An antibody meeting a small soluble domain has a chemical bargain to strike. This site mixes greasy, aromatic and charged side chains across helices, strands and loops, and burying the greasy ones pays only if the polar groups covered alongside them find partners to replace water. The target is the rhodanese domain of the adenylyltransferase and sulfurtransferase UBA4 from Lodderomyces elongisporus. Nothing here is measured: every structure and every effect on binding is a model's prediction.

Target sequence: QSREHTLIDVRPKEQFEITNLPGSINLDWPLVFSKCDNDKIDLLLPQDITKADQLYVICRFGNDSQLATAKLIEAGYLNAKDIIGGLNKWSEDIDAAFP

Starting antibody Fv: VH: QVQLVQSGAEVKKPGSSVKVSCKASGYTINGDYINWVRQAPGQGLEWMGEILVIFGLLYYNEKFKAKATITADKSTSTAYMELSSLRSEDTAVYYCARTDLETNAGMDYWGQGTTVTVSS VL: DIQMTQSPSSLSASVGDRVTITCRASQDISNRLNWYQQKPGKAPKLLIYYADKLESGVPSRFSGSGSGTDFTFTISSLQPEDIATYFCQQMSSYPITFGGGTKVEIK

Backbone model:
């Protein structure tokens, strides 16, 4: 079993481009991902991401990432997990330098 | 100063259990994997398992899955490993070591080690 | 499990010598190979991560190279304080596994 993981940031692209966690991938929930058919989600992800991969999903406060995680699981990404509290909680608990 | 401080040495009888603690000072362990690694006298290093603290996710080496129970307490920044049904071959130094979730690189901070001696 | 075969198991060299240690993985681990130094009675210390990246504060005489299955660790000019056992460790797949170690001594 692989020990690697991928951080998926589901904030709007504009917010992601201002500041983001190093190595994370943007998957814009409001404009793109929420509207995507489940059978086409593979097209939104980098080619090297498989349904077996460990995905950790985050947004600003945790609301959109809960919905995005549920959609990923429905599409067969069964190892997707939501980071509770989002980037706001992340900056408080883990990386105080993150605005 | 990031430090992992482990509980003190233990001498235990066969069949008993021991719980080793690993407390972070100078930072919180929420963004870490906390690994447990053992080293029997004169031997190499064996990875026993880890906890990704933010999610409470546990990964065990199958060899130790029935022996070890790994937990963490976010509020005290302390990880624990409990060893059950101790036998003489469980005599070893037990280390905790962190890996940062963001970089996912190596085990960059290690505790000082806890010697567990199981005497017959 | 991925087996890490480390060689030699021990070596003796003089101060100033170039020391080379190899590590072979039983399967492709990409660049997910770390090197640790352990002095007697102490915890291991991370020297190299991602096969060739030097951990902060580690002297530049230490280096690593390789990818896939074959990896090399080098001390360019051995110093007295480098007496230790060195371990490789893969972090690509569970369970995480270490090599058997290489004991480095000074003549």
């Amino acid at each position: 079993q692989s020990r690697e993981h991928t951080l998926i940031d589901v904030r709007p692209k504009e917010q992601f481009e201002i500041t983001n966690l190093p190595g994370s991938i943007n998957l814009d929930w409001p404009l793109v991902f929420s509207k995507c058919d489940n059978d086409k989600i593979d097209l939104l992800l980098p080619q090297d991401i498989t349904k077996a991969d460990q995905l950790y999903v985050i947004c600003r406060f945790g609301n959109d990432s809960q919905l995005a995680t549920a959609k990923l699981i429905e599409a067969g990404y069964l190892n997707a997990k939501d980071i509770i509290g989002g980037l706001n909680k992340w900056s408080e608990d883990i990386d105080a330098a993150f605005p | 100063q990031v430090q992992l401080v482990q509980s003190g040495a233990e001498v235990k009888k066969p069949g008993s259990s021991v719980k080793v603690s690993c407390k972070a000072s100078g930072y919180t362990i929420n963004g870490d994997y906390i690994n447990w690694v053992r080293q029997a006298p004169g031997q190499g290093l064996e990875w026993m398992g880890e906890i990704l603290v933010i999610f409470g996710l546990l990964y065990y080496n199958e060899k130790f899955k029935a022996k070890a129970t790994i937990t963490a307490d976010k509020s005290t920044s302390t990880a624990y490993m409990e060893l059950s049904s101790l036998r003489s071959e469980d005599t070893a130094v037990y280390y905790c070591a962190r890996t940062d979730l963001e970089t996912n690189a190596g085990m960059d901070y290690w505790g000082q080690g806890t010697t567990v001696t199981v005497s017959s | 499990d991925i087996q890490m075969t480390q060689s030699p198991s021990s070596l003796s060299a003089s101060v100033g010598d170039r020391v080379t240690i190899t590590c072979r993985a039983s399967q492709d681990i990409s660049n997910r190979l770390n090197w640790y130094q352990q002095k007697p009675g102490k915890a291991p210390k991370l020297l190299i991560y991602y096969a060739d990246k030097l951990e902060s504060g580690v002297p530049s005489r230490f280096s690593g190279s390789g990818s896939g299955t074959d990896f090399t660790f080098t001390i360019s000019s051995l110093q007295p304080e480098d007496i230790a056992t060195y371990f490789c460790q893969q972090m690509s797949s569970y369970p995480i596994t270490f090599g058997g170690g290489t004991k480095v001594e000074i003549k």

Antibody residues are marked VH or VL and numbered sequentially along each chain. Each round is compared with the parent sequence, the best design up to that point. The starting Fv cannot be placed reliably on the target, so its contacts are unknown.

Round 1 makes VH E102F in CDR-H3 and VL R32Y in CDR-L1, trading charged residues for aromatic ones. Is the variant expected to keep, gain or lose binding?

Result: It is predicted to lose binding. Its position on the target is still uncertain, so no contact explains the loss. The parent sequence stays.

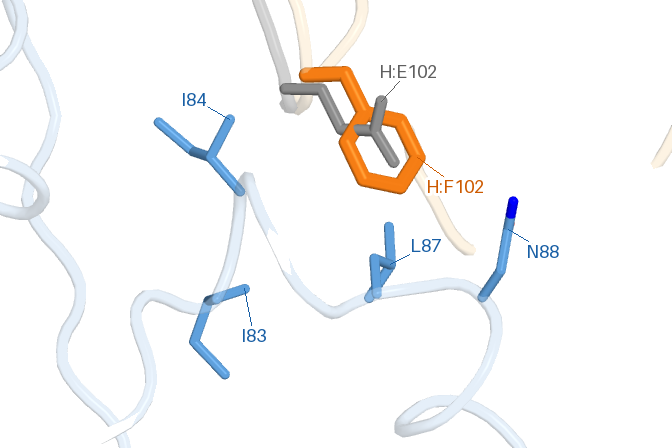
VH E102F near target I83, I84, L87 and N88, with the old side chain gray, the new one orange and target residues blue. The close-ups each come from a single predicted structure, whose polar contacts are dashed; only those that persist from model to model count as bonds in the text.

Round 2 removes a hydroxyl with VH Y33F in CDR-H1, adds one with VH F55Y in CDR-H2, and removes a ring with VL Y94L in CDR-L3. What is the consequence for binding?

Result: Reduced binding is predicted. No dependable complex emerges, and the changes are dropped without any one being singled out.

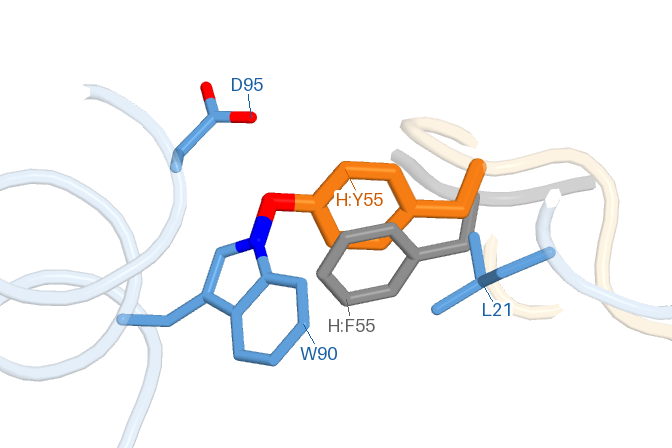
VH F55Y near target L21, W90 and D95.

Round 3 takes a hydroxyl off CDR-H2 with VH Y59F and adds a ring to CDR-L3 with VL S93Y. Is that a gain, a loss or a wash?

Result: Roughly a wash, as modelled. The binding mode remains unresolved, and the parent sequence stays.

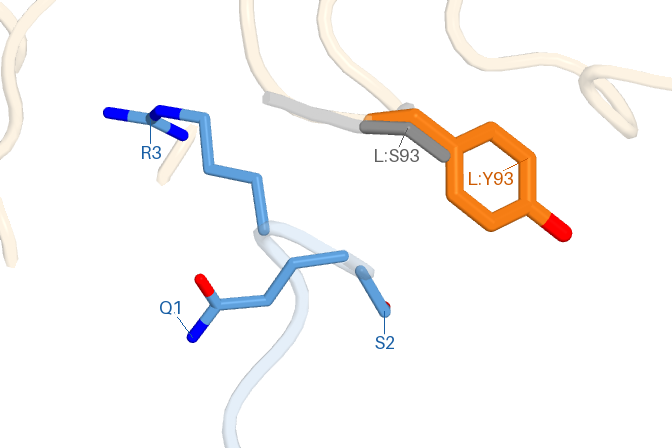
VL S93Y near target Q1, S2 and R3.

Round 4 removes an acid with VH E50A and a ring with VH F55L, both in CDR-H2, and puts an acid into CDR-L3 with VL M91D. Good idea or bad idea for binding?

Result: A bad idea by prediction; binding drops. With no trustworthy placement, the cause is unknown, and none of the changes is kept.

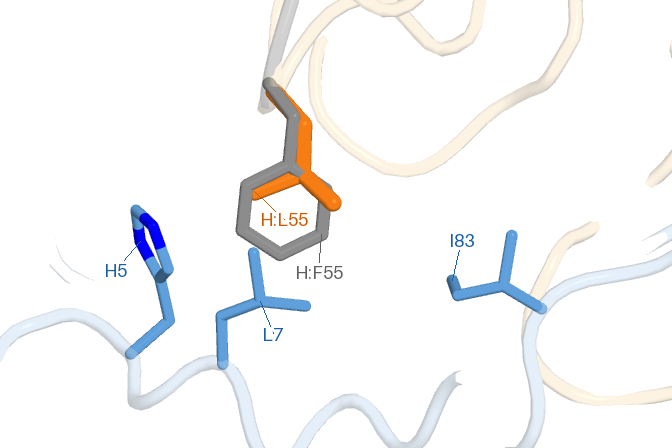
VH F55L near target H5, L7 and I83.

Round 5 reverses a CDR-H3 charge with VH E102R and swaps a CDR-L3 ring for a flexible chain with VL Y94M. Should we expect binding to hold, rise or fall?

Result: It is expected to fall, so both are discarded. The Fv still finds no definite seat that could explain why.

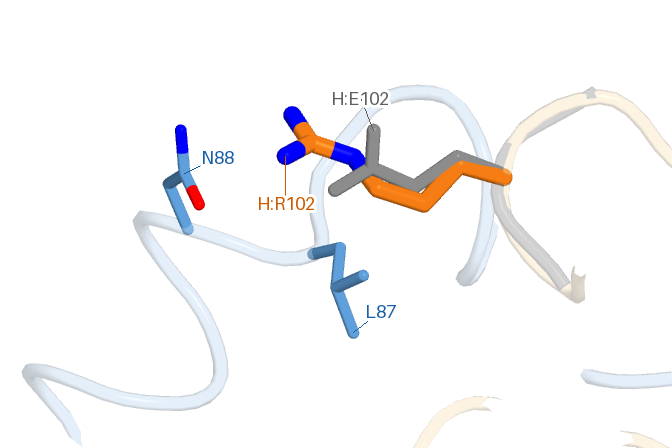
VH E102R near target L87 and N88.

Round 6 makes CDR-H3 more polar with VH L101H, alongside VL R32Y in CDR-L1. How would you sum up the effect?

Result: Computed binding is reduced, the pose stays uncertain, and the parent sequence stands. Both variants carrying VL R32Y fare worse, but neither tests it alone.

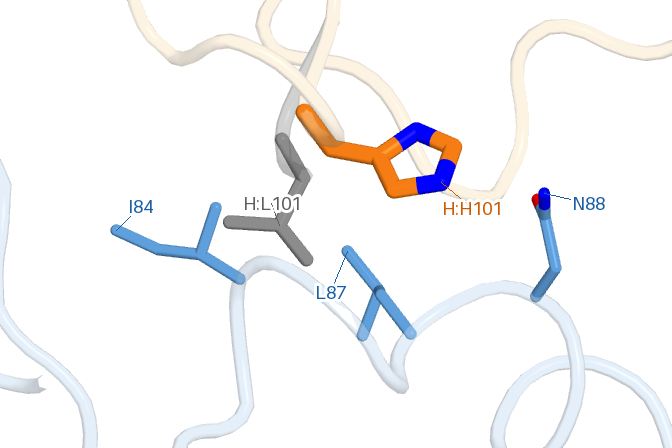
VH L101H near target I84, L87 and N88.

Round 7 adds an acid to CDR-H1 with VH N30E, shortens a CDR-H2 side chain with VH L57V, and neutralises an acid in CDR-H3 with VH E102Q. Gain, loss or wash?

Result: A predicted loss, again without reliable contacts to account for it. Nothing is carried forward.

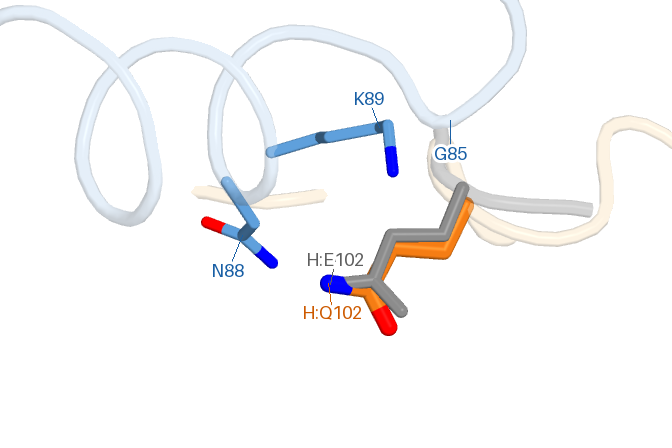
VH E102Q near target G85, N88 and K89.

Round 8 combines VH I29F, a larger hydrophobic residue in CDR-H1, with VH Y59F and VL S93Y. None of the old residues has a known partner. Is this a good idea for binding?

Result: A good idea; predicted affinity rises, and all three changes enter the parent sequence. The Fv now has a well-defined pose. VH F59 lies against target T6, Q54 and Y56, while VL Y93 covers target Q1 and S2.

Those two changes alone are a wash in round 3, so VH I29F makes the difference in this background. Yet VH F29 has no lasting contact with the target. It may act from within, supporting CDR-H1 and the neighbouring loops in a useful shape.

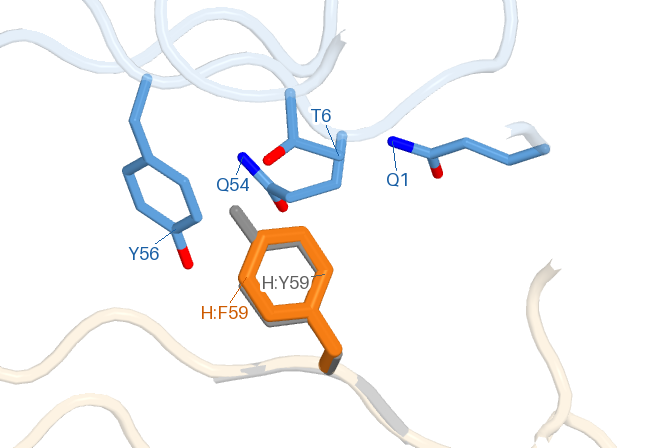
VH Y59F near target Q1, T6, Q54 and Y56.

Round 9 makes VH L101W and VH E102S in CDR-H3. The leucine rests on target W90, and the glutamate sits near the like charge of target D95. Is the variant likely to keep, gain or lose binding?

Result: It is predicted to lose binding and is set aside. VH W101 hydrogen-bonds to target H5 and touches H5, L7 and W90, while VH S102 only brushes target P22. VH N30 also gains contact with target D93 and I94. However, VH I54 loses its packing against target K89, and VH F55 leaves both K89 and W90. The bulky indole may displace CDR-H2, costing more than the new contacts repay, though the serine could share the blame.

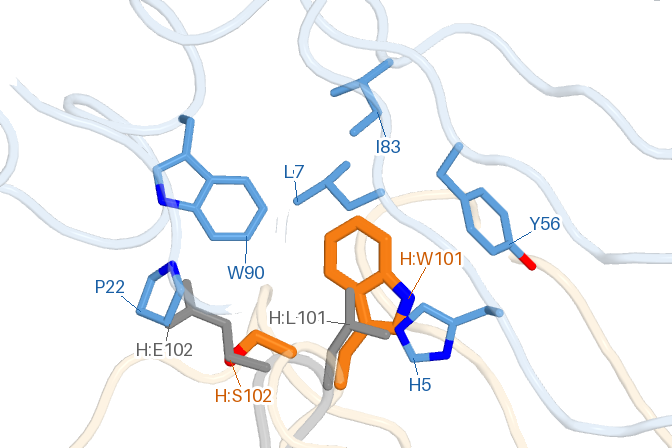
VH L101W and E102S near target H5, L7, P22, Y56, I83 and W90.

Round 10 makes VH T99V, VH L101E and VL Y93S. The threonine grazes target R3, the leucine meets W90, and the tyrosine covers Q1 and S2. What follows for binding?

Result: Greatly reduced binding is predicted, the pose becomes unreliable, and the parent sequence stays. Putting a charge beside target W90 and taking the ring from the target's first residues are both plausible causes, but they cannot be separated here.

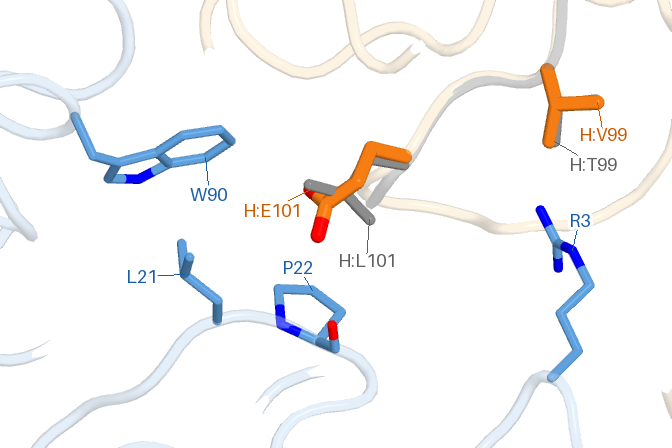
VH L101E and T99V near target R3, L21, P22 and W90.

Round 11 makes VH E50L and VL I96L. The CDR-H2 glutamate forms a salt bridge with target R3, and the CDR-L3 isoleucine leans on the same arginine. A quick check: gain, loss or wash?

Result: A large predicted loss, with no settled pose, so neither is kept. An enclosed arginine usually needs a countercharge, which makes the missing glutamate the likelier cause, although it is not tested alone.

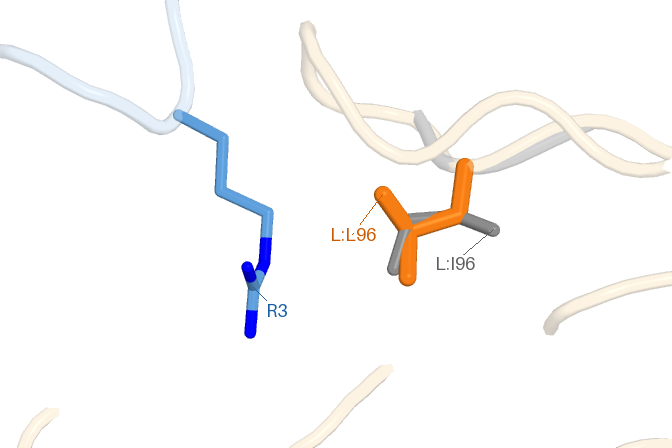
VL I96L near target R3.

Round 12 makes VH T99E and VL I96Q. The CDR-H3 threonine only skims target R3, while the isoleucine presses against it. Good idea or bad?

Result: Good, with higher predicted affinity, and both join the parent sequence. VH E99 forms a salt bridge with target R3, VL Q96 keeps contact with it, and VL Y94 gains a hydrogen bond to it. The positive VL R32 no longer crowds that arginine. In exchange, VL R32 loses its salt bridge with target E4, and VH N104 its hydrogen bond to R3. Together, the changes probably give the arginine a more acidic, polar home.

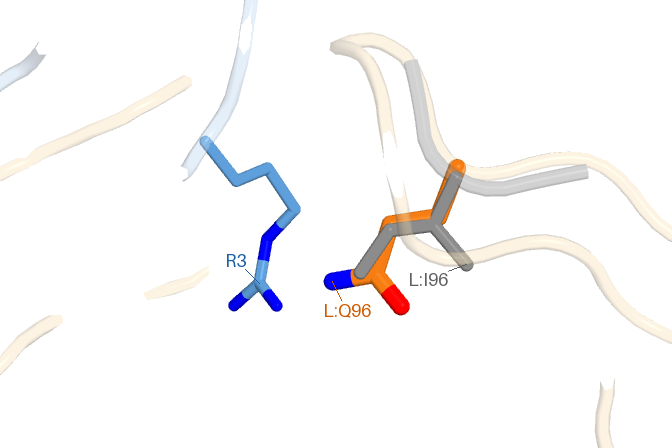
VL I96Q near target R3.

Round 13 makes VH L101M and VL Y93G. The leucine now touches target P22 and W90, and the tyrosine still covers Q1 and S2. Would the variant be expected to keep, gain or lose binding?

Result: It is expected to lose a great deal, and it has no dependable pose. The parent sequence stays. Methionine is a mild replacement, whereas glycine removes a ring and may loosen CDR-L3. Rounds 10 and 13 both point to VL Y93 mattering, but both also alter VH 101.

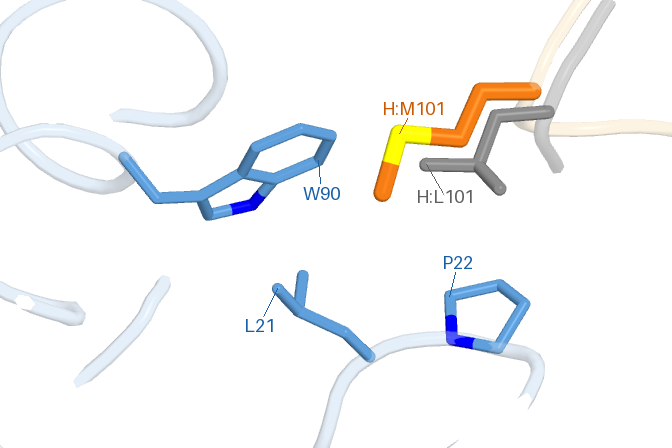
VH L101M near target L21, P22 and W90.

Round 14 makes VH L101F and VH T103D in CDR-H3. The leucine sits against target P22 and W90, and the threonine has no regular partner. What does this do to binding?

Result: Enhanced binding is predicted, and both changes are carried forward. VH F101 reaches target L21 as well as P22 and W90, and VH E102 now lies against W90. VH D103 stays clear of the target. A phenyl ring may fill this nonpolar patch better than leucine without the bulk of tryptophan, though an indirect contribution from the aspartate remains possible.

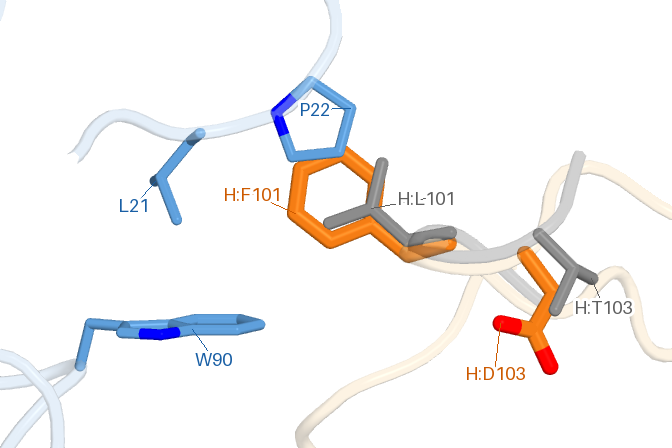
VH L101F and T103D near target L21, P22 and W90.

Round 15 makes VH F59I and VL Y94F. The phenylalanine rests on target T6, Q54 and Y56. The tyrosine touches target Q1, R3 and T6, with a main-chain hydrogen bond to Q1 and a hydrogen bond to R3. Gain, loss or wash?

Result: A large computed loss, and neither is retained. VH I59 scarcely reaches target Q54 and Y56, and VL F94 only leans on R3, without the hydrogen bonds. VH F55 also loses target K89, VL Y93 loses Q1, and VH E102 shifts from W90 to P22. The ring at VH 59 and the hydroxyl at VL 94 probably help seat the wider interface.

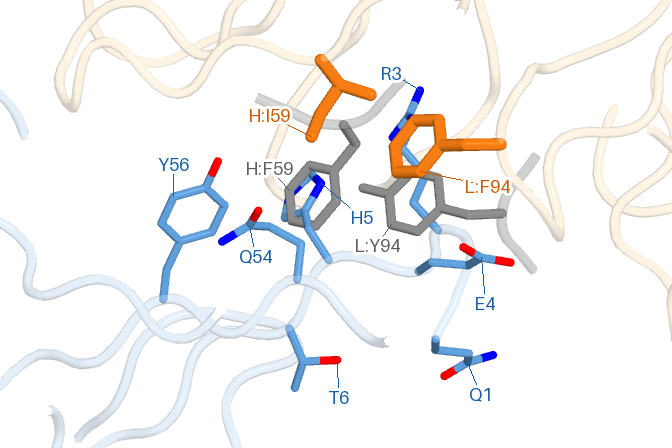
VL Y94F and VH F59I near target Q1, R3, T6, Q54 and Y56.

Round 16 enlarges two residues with VH G31N and VH L57F. The CDR-H1 glycine lightly touches target W90 and I94, and the CDR-H2 leucine fits against Y56 and I83. Is that good or bad for binding?

Result: Bad; predicted binding drops sharply and the pose is no longer secure. Either position may lack room for the larger side chain. The parent sequence stays.

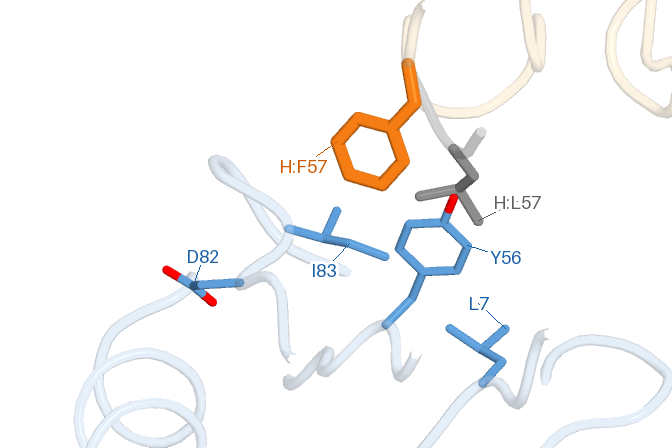
VH L57F near target L7, Y56, D82 and I83.

Round 17 makes VH G56A in CDR-H2 and VH N104S in CDR-H3. The glycine just brushes target Y56, and the asparagine just brushes R3. Is binding likely to hold, rise or fall?

Result: It is predicted to rise, and both enter the parent sequence. The new residues make the same faint contacts, which do not explain the gain. An effect on loop shape or flexibility is possible.

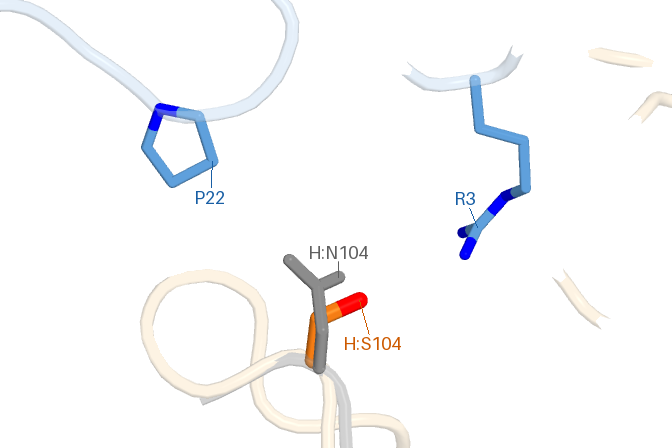
VH N104S near target R3 and P22.

Round 18 makes VH F55L and VH F59T in CDR-H2. VH F55 nestles among target I58, I83, G86, K89 and W90, while VH F59 lies on T6, Q54 and Y56. What is the consequence for binding?

Result: Much weaker binding is predicted, the placement becomes uncertain, and both are rejected. The smaller side chains probably cannot cover what the rings do, though the share of each is unknown.

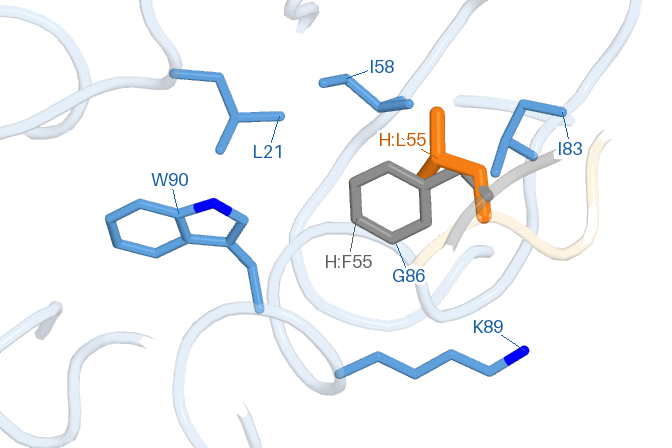
VH F55L near target L21, I58, I83, G86, K89 and W90.

The best design is the round 17 variant, with a confidently modelled interface and far better predicted binding than the start. It carries VH I29F, G56A, Y59F, T99E, L101F, T103D and N104S, with VL S93Y and I96Q.

Final Fv: VH: QVQLVQSGAEVKKPGSSVKVSCKASGYTFNGDYINWVRQAPGQGLEWMGEILVIFALLFYNEKFKAKATITADKSTSTAYMELSSLRSEDTAVYYCAREDFEDSAGMDYWGQGTTVTVSS VL: DIQMTQSPSSLSASVGDRVTITCRASQDISNRLNWYQQKPGKAPKLLIYYADKLESGVPSRFSGSGSGTDFTFTISSLQPEDIATYFCQQMSYYPQTFGGGTKVEIK

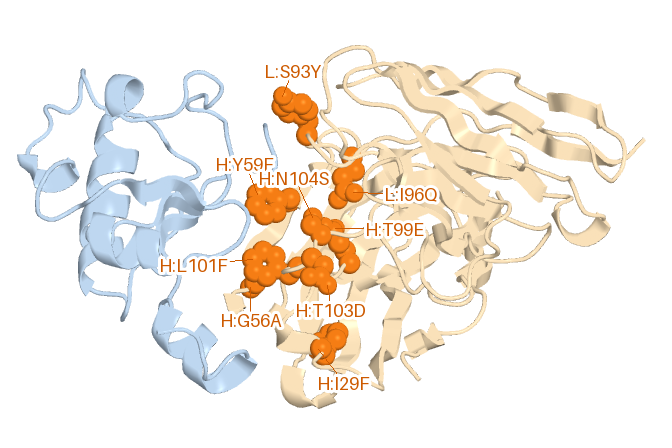
The whole final complex, with the target pale blue, the binder pale orange and side chains that differ from the start as orange spheres.

What does this target want from a binder? Around target R3, the predictions favor acids at VH 50 and 99, glutamine at VL 96, and tyrosine at VL 94. VL Y93 covers the target's first residues, while the main chains of VL S92 and Y94 hydrogen-bond to target R3 and Q1.

On the more hydrophobic surface, they favor phenylalanine at VH 55 between target I83 and W90, at VH 59 against Y56, and at VH 101 against L21, P22 and W90. Aliphatic VH I54 and L57 complete the packing, with main-chain hydrogen bonds from VH I54 to target K89 and VH L58 to target Y56. Phenylalanine at VH 29 is favored without steady target contact.

The predictions disfavor variants that strip the acid from VH 50, shrink the contacting rings, remove the VL 94 hydroxyl, enlarge VH 31 and 57, or put tryptophan or a charge at VH 101. These changes all come in combinations, so each caution is an inference.